# Reading a Nanobody Interface, One Candidate at a Time

The surface covered here is a compact patch on a small target: strands side by side, a loop, and one face of a helix. The target is a thiamine biosynthesis protein from Thalassionema, possibly one domain of it, and the binder is a nanobody. Every structure here, and every gain, loss or tie, is a computational estimate, not a measurement.

Target sequence: MNKTFSLNGKKFLIKKNVTLKEIINYFDYQKTLSIVEYNNLISNSDKWQNIEINLNDKIEIISIVGGG
Starting binder sequence: DVQLVESGGGLVQAGGSLRVSCAASGRTSSIYAMGWFRQAPGKEREFVAAIDWSDGDTYYADSVKGRFTISRDSAKNTVYLQMNSLKPEDTAVYYCAAATRFFIGLDGIIYGLDYWGQGTQVTVSS

On the target, the strands offer Thr4, Phe5 and Lys11 to Lys15, a mix of greasy side chains and lysines. Beside them lie Lys16 in the loop and Glu22, Tyr26 and Phe27 on the helix. The binder covers these mostly with its long CDR3 loop, helped by CDR2 and the framework. The starting binder is the first baseline; a candidate replaces it only if predicted to bind better.

## 1. Positions 33, 52, 59 and 103

True or false: alanine 33 to lysine (CDR1), aspartate 52 to valine and tyrosine 59 to glycine (CDR2), and phenylalanine 103 to lysine (CDR3) together cost the binder some of its predicted binding.

Result: True; binding is predicted to be lost, and the baseline stays. In the baseline, Asp52 forms a salt bridge with the target's Lys15, Tyr59 packs against Asn2, and Phe103 packs against Tyr26 and Phe27. The candidate's own contacts can't be modelled reliably. Valine cannot replace aspartate's charge, a likely part of the loss, but four edits share the blame.

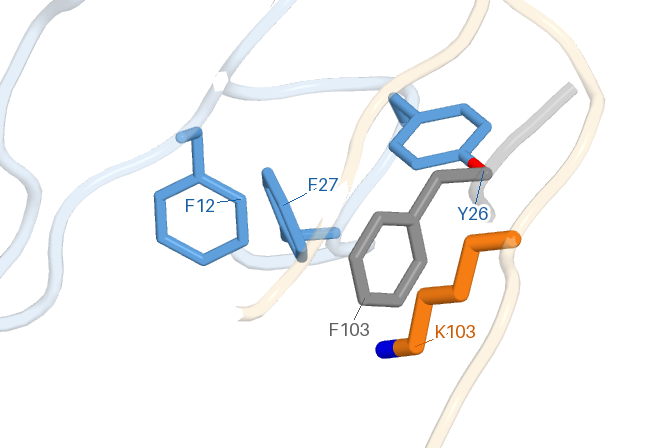
Close-up of phenylalanine 103 to lysine, old side chain gray and new one orange, with the target's Phe12, Tyr26 and Phe27 in blue. In every panel, a dashed line is a polar contact in that particular model; the discussion ignores those that don't recur across predictions.

## 2. Positions 105 and 111

True or false: compared with the baseline, glycine 105 to proline and tyrosine 111 to arginine, both in CDR3, change predicted binding very little.

Result: False; predicted binding deteriorates, and the baseline stays. Tyr111 packs on the target's Leu13 and Lys15 and pairs with Leu13 backbone to backbone, while Gly105 only grazes Tyr26. No trustworthy placement emerges for the new residues. Arginine probably sits poorly beside Lys15, since both are positive, though the two edits aren't separated.

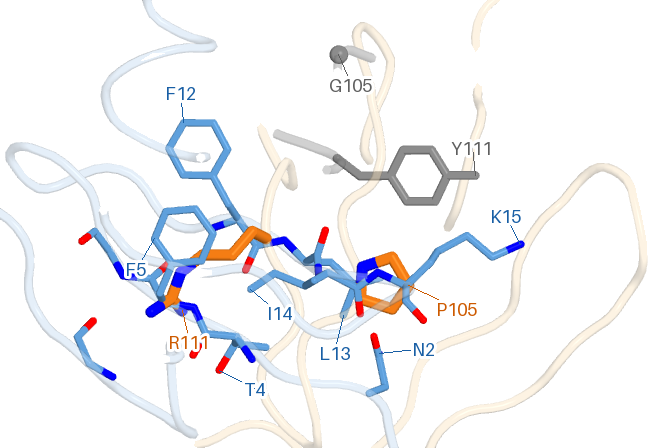
Close-up of tyrosine 111 to arginine and glycine 105 to proline, the variant laid onto the earlier design's pose, with target residues including Leu13 and Lys15.

## 3. Positions 55, 101, 107 and 112

Do aspartate 55 to glutamate (CDR2) and arginine 101 to isoleucine, aspartate 107 to tryptophan and glycine 112 to tryptophan (CDR3) reduce the binder's predicted affinity?

Result: Yes, affinity is predicted to decrease, and the baseline stays. Asp55 has a salt bridge with the target's Lys15; Asp107 makes a backbone hydrogen bond to Lys16 but sits near the like-charged Glu22. Arg101 has no steady contact, and Gly112 lightly meets Lys11 and Phe12. The new contacts remain unresolved. Two bulky tryptophans may simply be hard to fit, but no edit is tested alone.

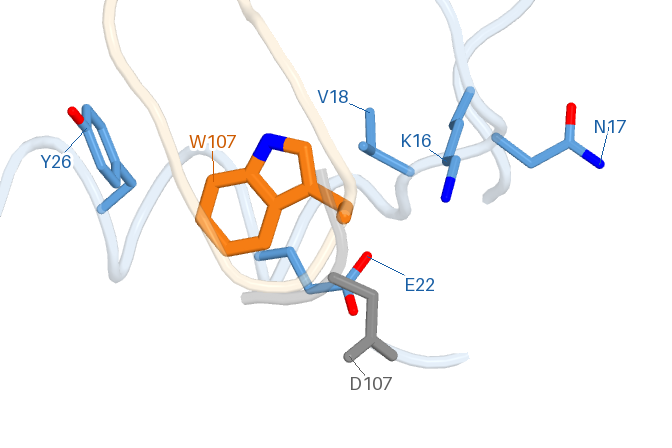
Close-up of aspartate 107 to tryptophan, with the target's Lys16, Asn17, Val18, Glu22 and Tyr26.

## 4. Positions 103, 106, 111 and 113

Describe the change in predicted affinity resulting from four CDR3 edits: phenylalanine 103 to tyrosine, leucine 106 to proline, tyrosine 111 to glutamate and leucine 113 to proline.

Result: Predicted affinity falls, and the baseline stays. Phe103 packs on the target's Tyr26 and Phe27, Leu106 on Glu22, and Tyr111 on Leu13 and Lys15. Leu113 packs on Lys11 and pairs with its backbone. The model gives no clear view of the replacements. Glutamate 111 would set a charge against greasy Leu13, a plausible contributor among several.

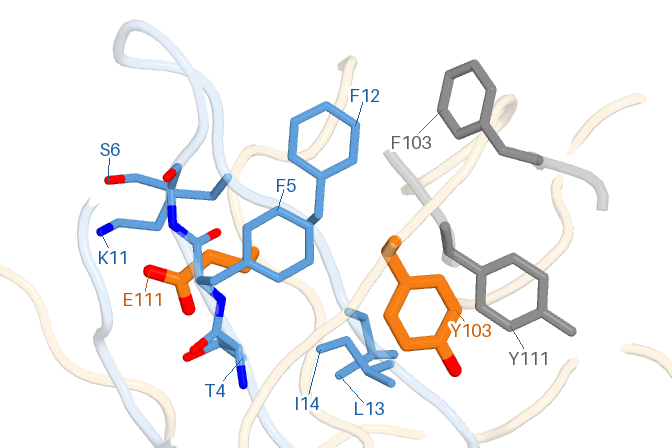
Close-up of tyrosine 111 to glutamate and phenylalanine 103 to tyrosine, the variant laid onto the earlier design's pose, with target residues including Lys11, Phe12 and Leu13.

## 5. Positions 107, 109, 111 and 112

True or false: aspartate 107 to asparagine, isoleucine 109 to alanine, tyrosine 111 to arginine and glycine 112 to asparagine, all in CDR3, cost the binder some of its predicted binding.

Result: True; a loss is predicted, and the baseline stays. Ile109 pairs backbone to backbone with the target's Lys15, next to Tyr111's pairing with Leu13. What replaces these contacts is uncertain. Arginine 111 again brings positive charge near Lys15, which may hurt, but the edits arrive together.

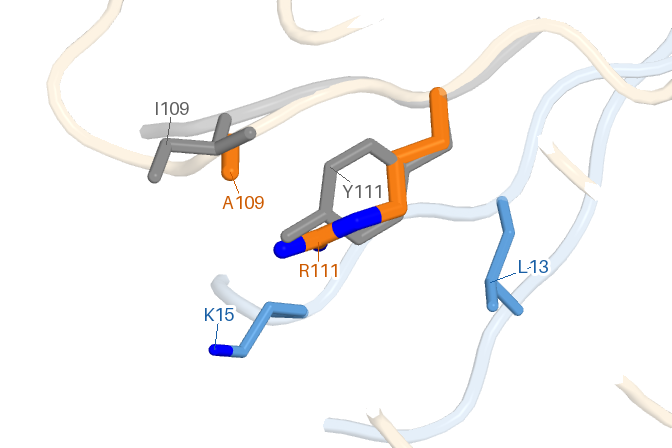
Close-up of tyrosine 111 to arginine and isoleucine 109 to alanine, with the target's Leu13 and Lys15.

## 6. Position 52

True or false: compared with the baseline, aspartate 52 to alanine in CDR2 changes predicted binding very little.

Result: False; predicted binding deteriorates, and the baseline stays. This edit stands alone, so the loss belongs to it. Asp52 packs on the target's Lys15 and forms a salt bridge with it. The variant's pose is too uncertain to read, but small, uncharged alanine cannot make that salt bridge, which likely explains the drop.

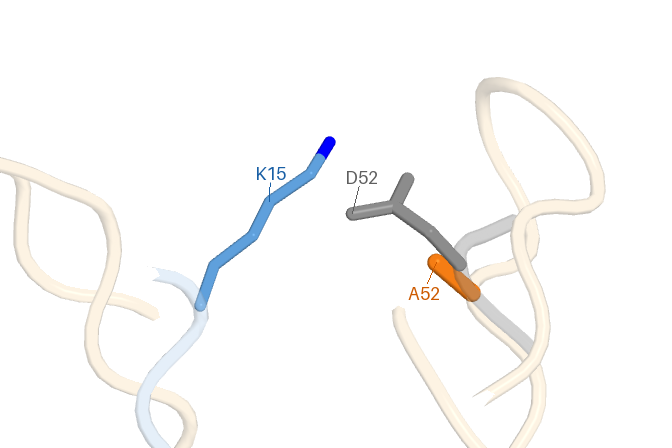
Close-up of aspartate 52 to alanine, with the target's Lys15.

## 7. Positions 104, 106, 107 and 109

Do isoleucine 104 to lysine, leucine 106 to phenylalanine, aspartate 107 to arginine and isoleucine 109 to valine, all in CDR3, reduce the binder's predicted affinity?

Result: No, affinity is predicted to increase, and this candidate becomes the baseline. Lys104 loses the backbone hydrogen bond to the target's Tyr26, but Phe106 gains one to Glu22, and Val109 keeps its pairing with Lys15. Nearby, Gly108 now pairs with Asn17 and Ile110 packs on Val18. Arg107 trades a like charge near Glu22 for a salt bridge with Glu52, which may help; the set shares the credit.

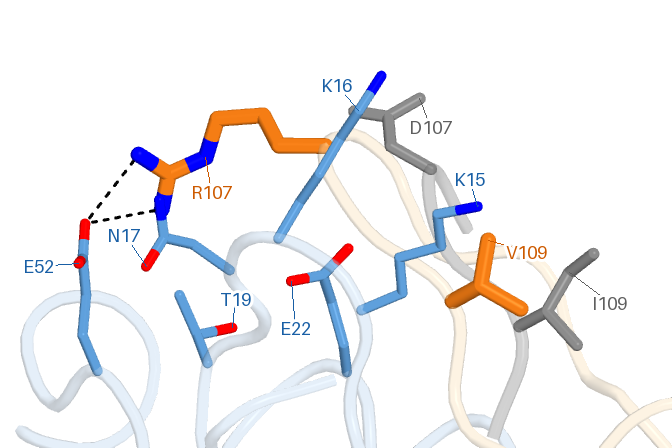
Close-up of isoleucine 109 to valine and aspartate 107 to arginine, with target residues including Lys15, Asn17, Glu22 and Glu52.

## 8. Position 113

Describe the change in predicted affinity resulting from leucine 113 to isoleucine in CDR3.

Result: Predicted affinity rises, and the candidate becomes the baseline. Ile113 keeps the backbone pairing with the target's Lys11 and packs on Lys11 and Leu13, but gives up Phe12. Elsewhere, the binder's Tyr59 gains a hydrogen bond to Lys15. That bond may contribute, though the contacts only partly explain the gain from so similar a side chain.

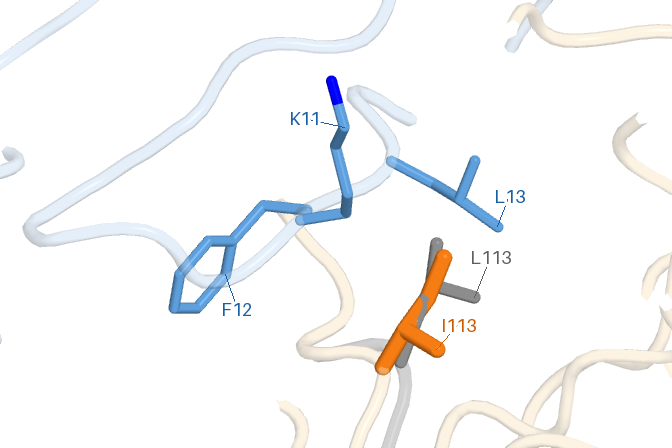
Close-up of leucine 113 to isoleucine, with the target's Lys11, Phe12 and Leu13.

## 9. Position 105

True or false: glycine 105 to glutamate in CDR3 costs the binder some of its predicted binding.

Result: True; binding is predicted to be lost, and the baseline stays. Gly105 makes a backbone hydrogen bond to the target's Tyr26; Glu105 packs on Tyr26 instead. Phe106 gains packing on Val18, Glu22 and Tyr26, while Tyr59 loses its hydrogen bond to Lys15 and Ile110 its packing on Tyr26. The lost hydrogen bonds probably outweigh the new packing.

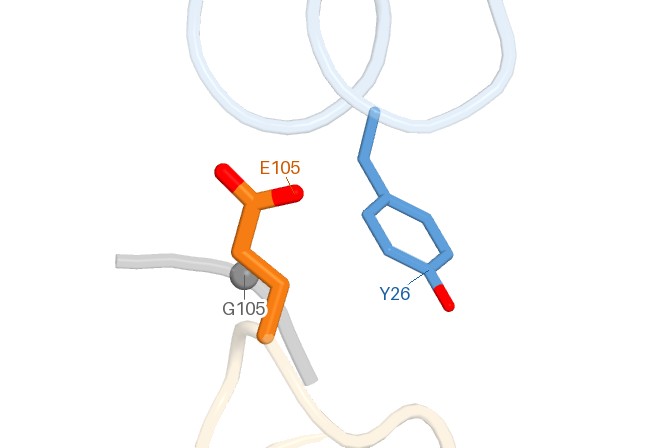
Close-up of glycine 105 to glutamate, the old binder laid onto the new pose, with the target's Tyr26.

## 10. Positions 55, 105, 110 and 111

True or false: compared with the baseline, aspartate 55 to lysine (CDR2) and glycine 105 to glutamate, isoleucine 110 to threonine and tyrosine 111 to lysine (CDR3) change predicted binding very little.

Result: False; predicted binding deteriorates sharply, and the baseline stays. The binder settles in a different pose. Lys55 loses the salt bridge with the target's Lys15, and Glu105 has no steady contact. Ile110 had packed on Phe5, Phe12, Ile14, Val18 and Tyr26; Thr110 only grazes Tyr29. Lys111 finds a salt bridge with Asp28, hydrogen bonds to the backbone of Phe27 and Asp28, and packing on Tyr29. Threonine's smaller, more polar side chain may suit the greasy patch poorly, but the edits aren't separated.

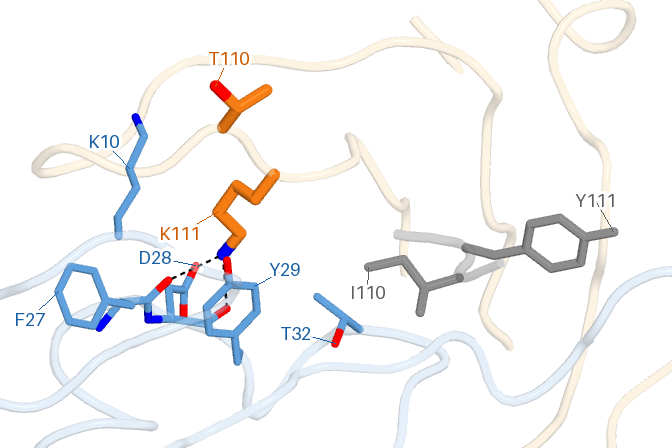
Close-up of isoleucine 110 to threonine and tyrosine 111 to lysine, the old binder laid onto the new pose, with target residues including Phe27, Asp28 and Tyr29.

## 11. Positions 57 and 110

Do aspartate 57 to glutamate (CDR2) and isoleucine 110 to valine (CDR3) reduce the binder's predicted affinity?

Result: Yes, affinity is predicted to decrease, and the baseline stays. Residue 57 grazes the target's Lys15 either way. Val110 keeps Phe5 and Phe12 but loses Ile14, Val18 and Tyr26. Phe106 gains Val18 and Glu22, and Phe47 gains Leu55, yet hydrogen bonds from Tyr59 to Lys15 and from Gly105's backbone to Tyr26 disappear. Those losses may matter most; the pair leaves the cause open.

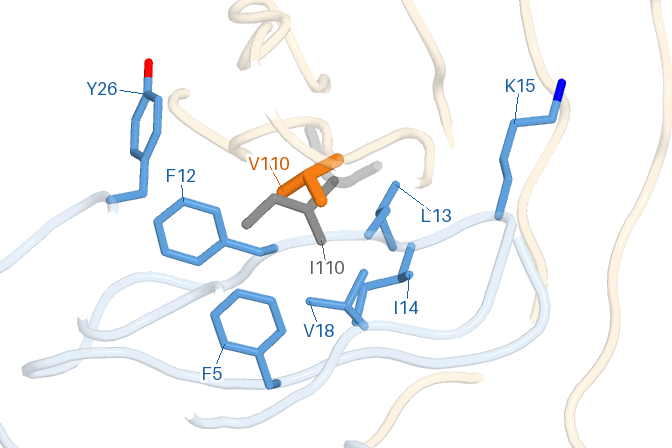
Close-up of isoleucine 110 to valine, with target residues including Phe5, Phe12, Val18 and Tyr26.

## 12. Positions 104, 107, 109 and 110

Describe the change in predicted affinity resulting from four CDR3 edits: lysine 104 to isoleucine, arginine 107 to aspartate, valine 109 to phenylalanine and isoleucine 110 to aspartate.

Result: Predicted affinity falls steeply, and the baseline stays. Val109 pairs with the backbone of the target's Lys15 and Lys16 and packs on both, while Ile110 fills the greasy patch around Phe5 and Phe12. Lys104 and Arg107 touch only lightly. The candidate's placement can't be relied on. Aspartate 110 would bring charge into that nonpolar patch, a likely but unisolated problem.

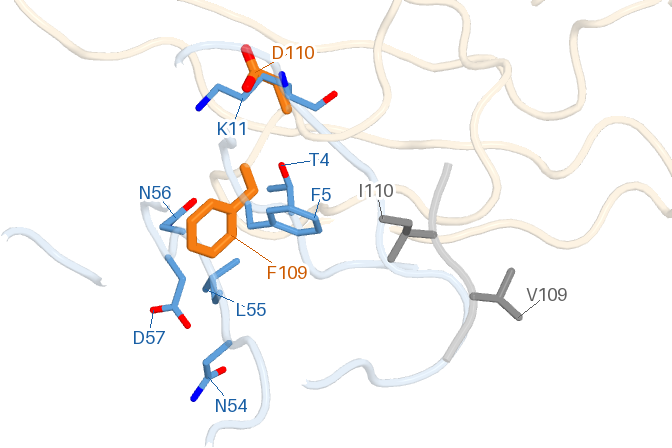
Close-up of isoleucine 110 to aspartate and valine 109 to phenylalanine, the variant laid onto the earlier design's pose, with target residues including Phe5, Lys11 and Phe12.

## 13. Positions 106, 107, 112 and 113

True or false: phenylalanine 106 to aspartate, arginine 107 to aspartate, glycine 112 to proline and isoleucine 113 to leucine, all in CDR3, cost the binder some of its predicted binding.

Result: False; binding is predicted to improve, and this becomes the baseline. Asp106 makes a backbone hydrogen bond to the target's Glu22, despite their like charges. Asp107 packs on Lys16 and hydrogen-bonds to Asn17's side chain and backbone. Pro112 packs on Phe12, and Leu113 regains Phe12 while keeping Lys11 and Leu13. Tyr59 loses its bond to Lys15. Asp107's polar fit with Asn17 may help, but the credit is shared.

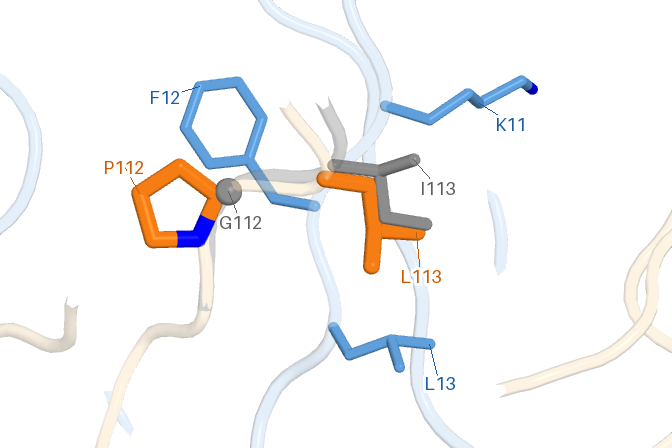
Close-up of isoleucine 113 to leucine and glycine 112 to proline, with the target's Lys11, Phe12 and Leu13.

## 14. Position 52 again

True or false: compared with the baseline, aspartate 52 to phenylalanine in CDR2 changes predicted binding very little.

Result: True; binding is predicted to be about the same, and the baseline stays. Phe52 loses the salt bridge with the target's Lys15 but packs on Asn2, Leu13 and Lys15. Asp57 and Tyr59 gain hydrogen bonds to Asn2, and Tyr111 packs on Lys15. The large aromatic ring's packing probably offsets the missing charge, as alanine could not.

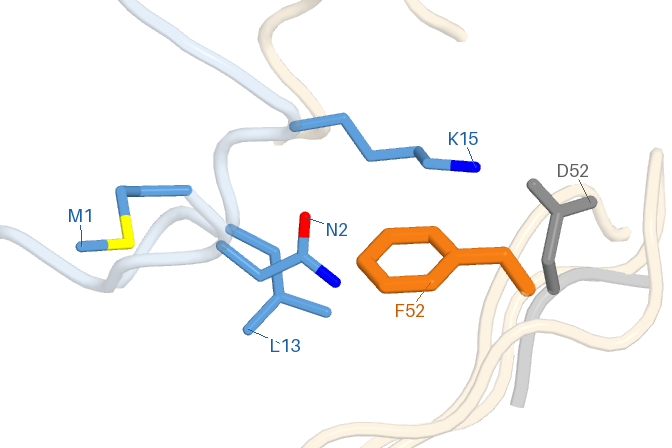
Close-up of aspartate 52 to phenylalanine, with the target's Met1, Asn2, Leu13 and Lys15.

## 15. Position 108

Does glycine 108 to serine in CDR3 reduce the binder's predicted affinity?

Result: Yes, affinity is predicted to decrease, and the baseline stays. Gly108 pairs backbone to backbone with the target's Asn17; Ser108 packs on Val18 instead. Asp107 loses its hydrogen bonds to Asn17, and Ile110 loses Val18. Asp114 gains a salt bridge with Lys10, though Arg101 brings a like charge near it. The lost hydrogen bonding at Asn17 likely dominates.

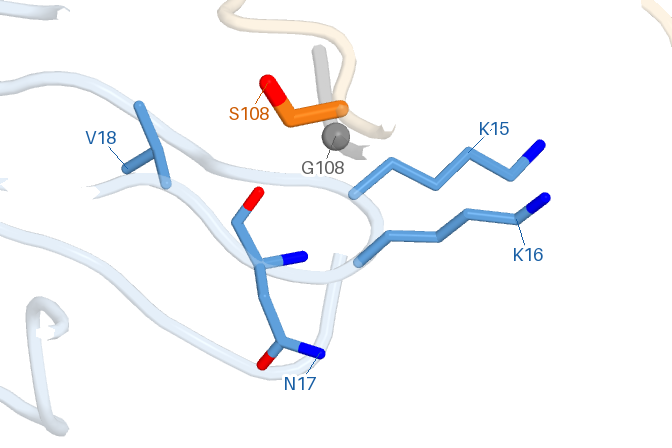
Close-up of glycine 108 to serine, with the target's Lys15, Lys16, Asn17 and Val18.

## 16. Positions 110 and 111

Describe the change in predicted affinity resulting from isoleucine 110 to valine and tyrosine 111 to isoleucine, neighbors in CDR3.

Result: Predicted affinity rises, and the candidate becomes the baseline. Val110 keeps the target's Phe5, Phe12, Val18 and Ile23 and adds Tyr26 and Phe27. Ile111 keeps its backbone pairing and packing with Leu13 and adds Met1 and Lys15. Arg45 gains a backbone hydrogen bond to Lys11, and Val109 packs on Lys15; Asp107 loses its bond to Asn17's backbone, and Leu113 loses Phe12. Nonpolar side chains seem to suit this greasy surface, though the two edits share the gain.

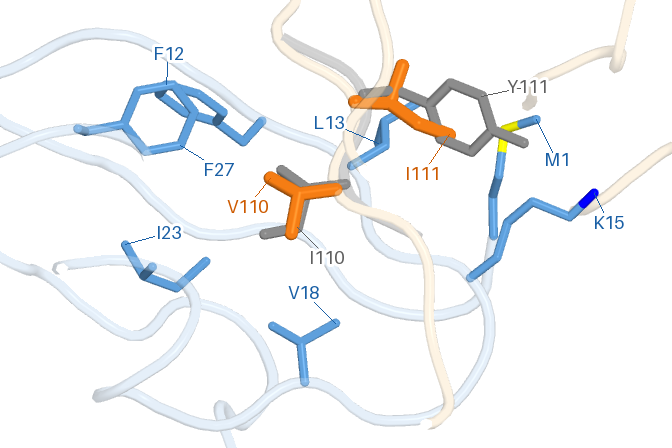
Close-up of isoleucine 110 to valine and tyrosine 111 to isoleucine, with target residues including Met1, Phe12, Leu13 and Val18.

## 17. Positions 33 and 105

True or false: alanine 33 to glutamine (CDR1) and glycine 105 to valine (CDR3) cost the binder some of its predicted binding.

Result: True; a large loss is predicted, and the baseline stays. Ala33 packs on the target's Met1, whereas Gln33 only grazes Asn2, Leu13 and Lys15. Val105 packs on Val18 and Tyr26 but loses the backbone hydrogen bond to Tyr26. Lys104 loses one there too, Asp52 loses Met1, and Asp107 loses Asn17. Asp114 gains a salt bridge with Lys10, near which Arg101 adds a like charge. The missing hydrogen bonds probably weigh heavily, but neither edit is isolated.

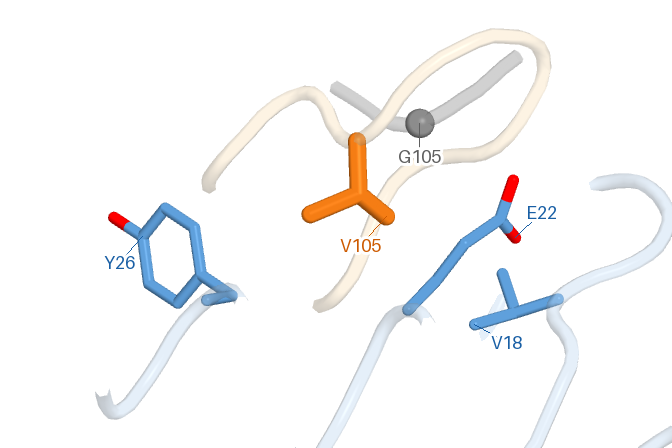
Close-up of glycine 105 to valine, with the target's Val18, Glu22 and Tyr26.

## What this target wants from a binder

The overall best is the candidate with valine 110 and isoleucine 111, predicted to bind far better than the starting design.

Final binder sequence: DVQLVESGGGLVQAGGSLRVSCAASGRTSSIYAMGWFRQAPGKEREFVAAIDWSDGDTYYADSVKGRFTISRDSAKNTVYLQMNSLKPEDTAVYYCAAATRFFKGDDGVVIPLDYWGQGTQVTVSS

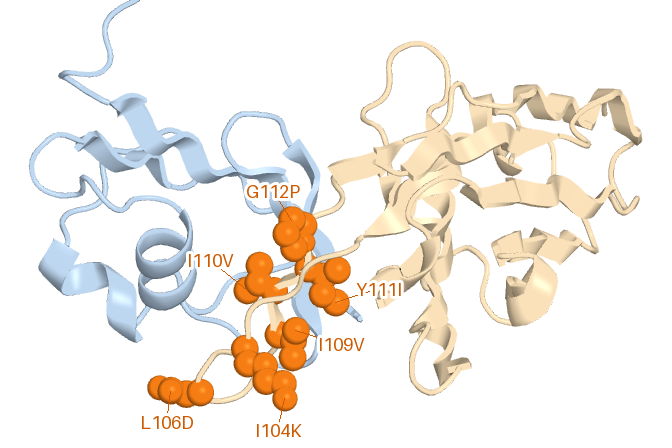
The whole final complex, target pale blue and binder pale orange, with side chains that differ from the start as orange spheres.

The predictions favor a CDR3 that follows the target's strand from Lys11 to Asn17 with backbone hydrogen bonds. Positions 108, 109, 111 and 113 carry that pairing. Keep glycine at 108, where serine alone does worse, and at 105, where glutamate alone does worse and proline and valine appear only in losing sets.

Position 110 wants a nonpolar side chain for the patch around Phe5 and Phe12. Isoleucine serves well; valine appears in both a loss and a gain, so its partners matter. Threonine and aspartate come only with large losses. At 111, tyrosine and isoleucine both work, while arginine, lysine and glutamate appear only in losing sets. Leucine or isoleucine suits 113, and proline 112 arrives with a gain.

Near Lys15, aspartate 52 earns its place: alanine is worse, while phenylalanine roughly ties by packing. At 107, both aspartate and arginine occur in improved sets, so charge sign alone doesn't decide. Phenylalanine 103 and alanine 33 are best left alone, though their replacements were never tested singly.

Above all, avoid putting charge against the greasy patch, or giving up backbone hydrogen bonds for a little extra packing.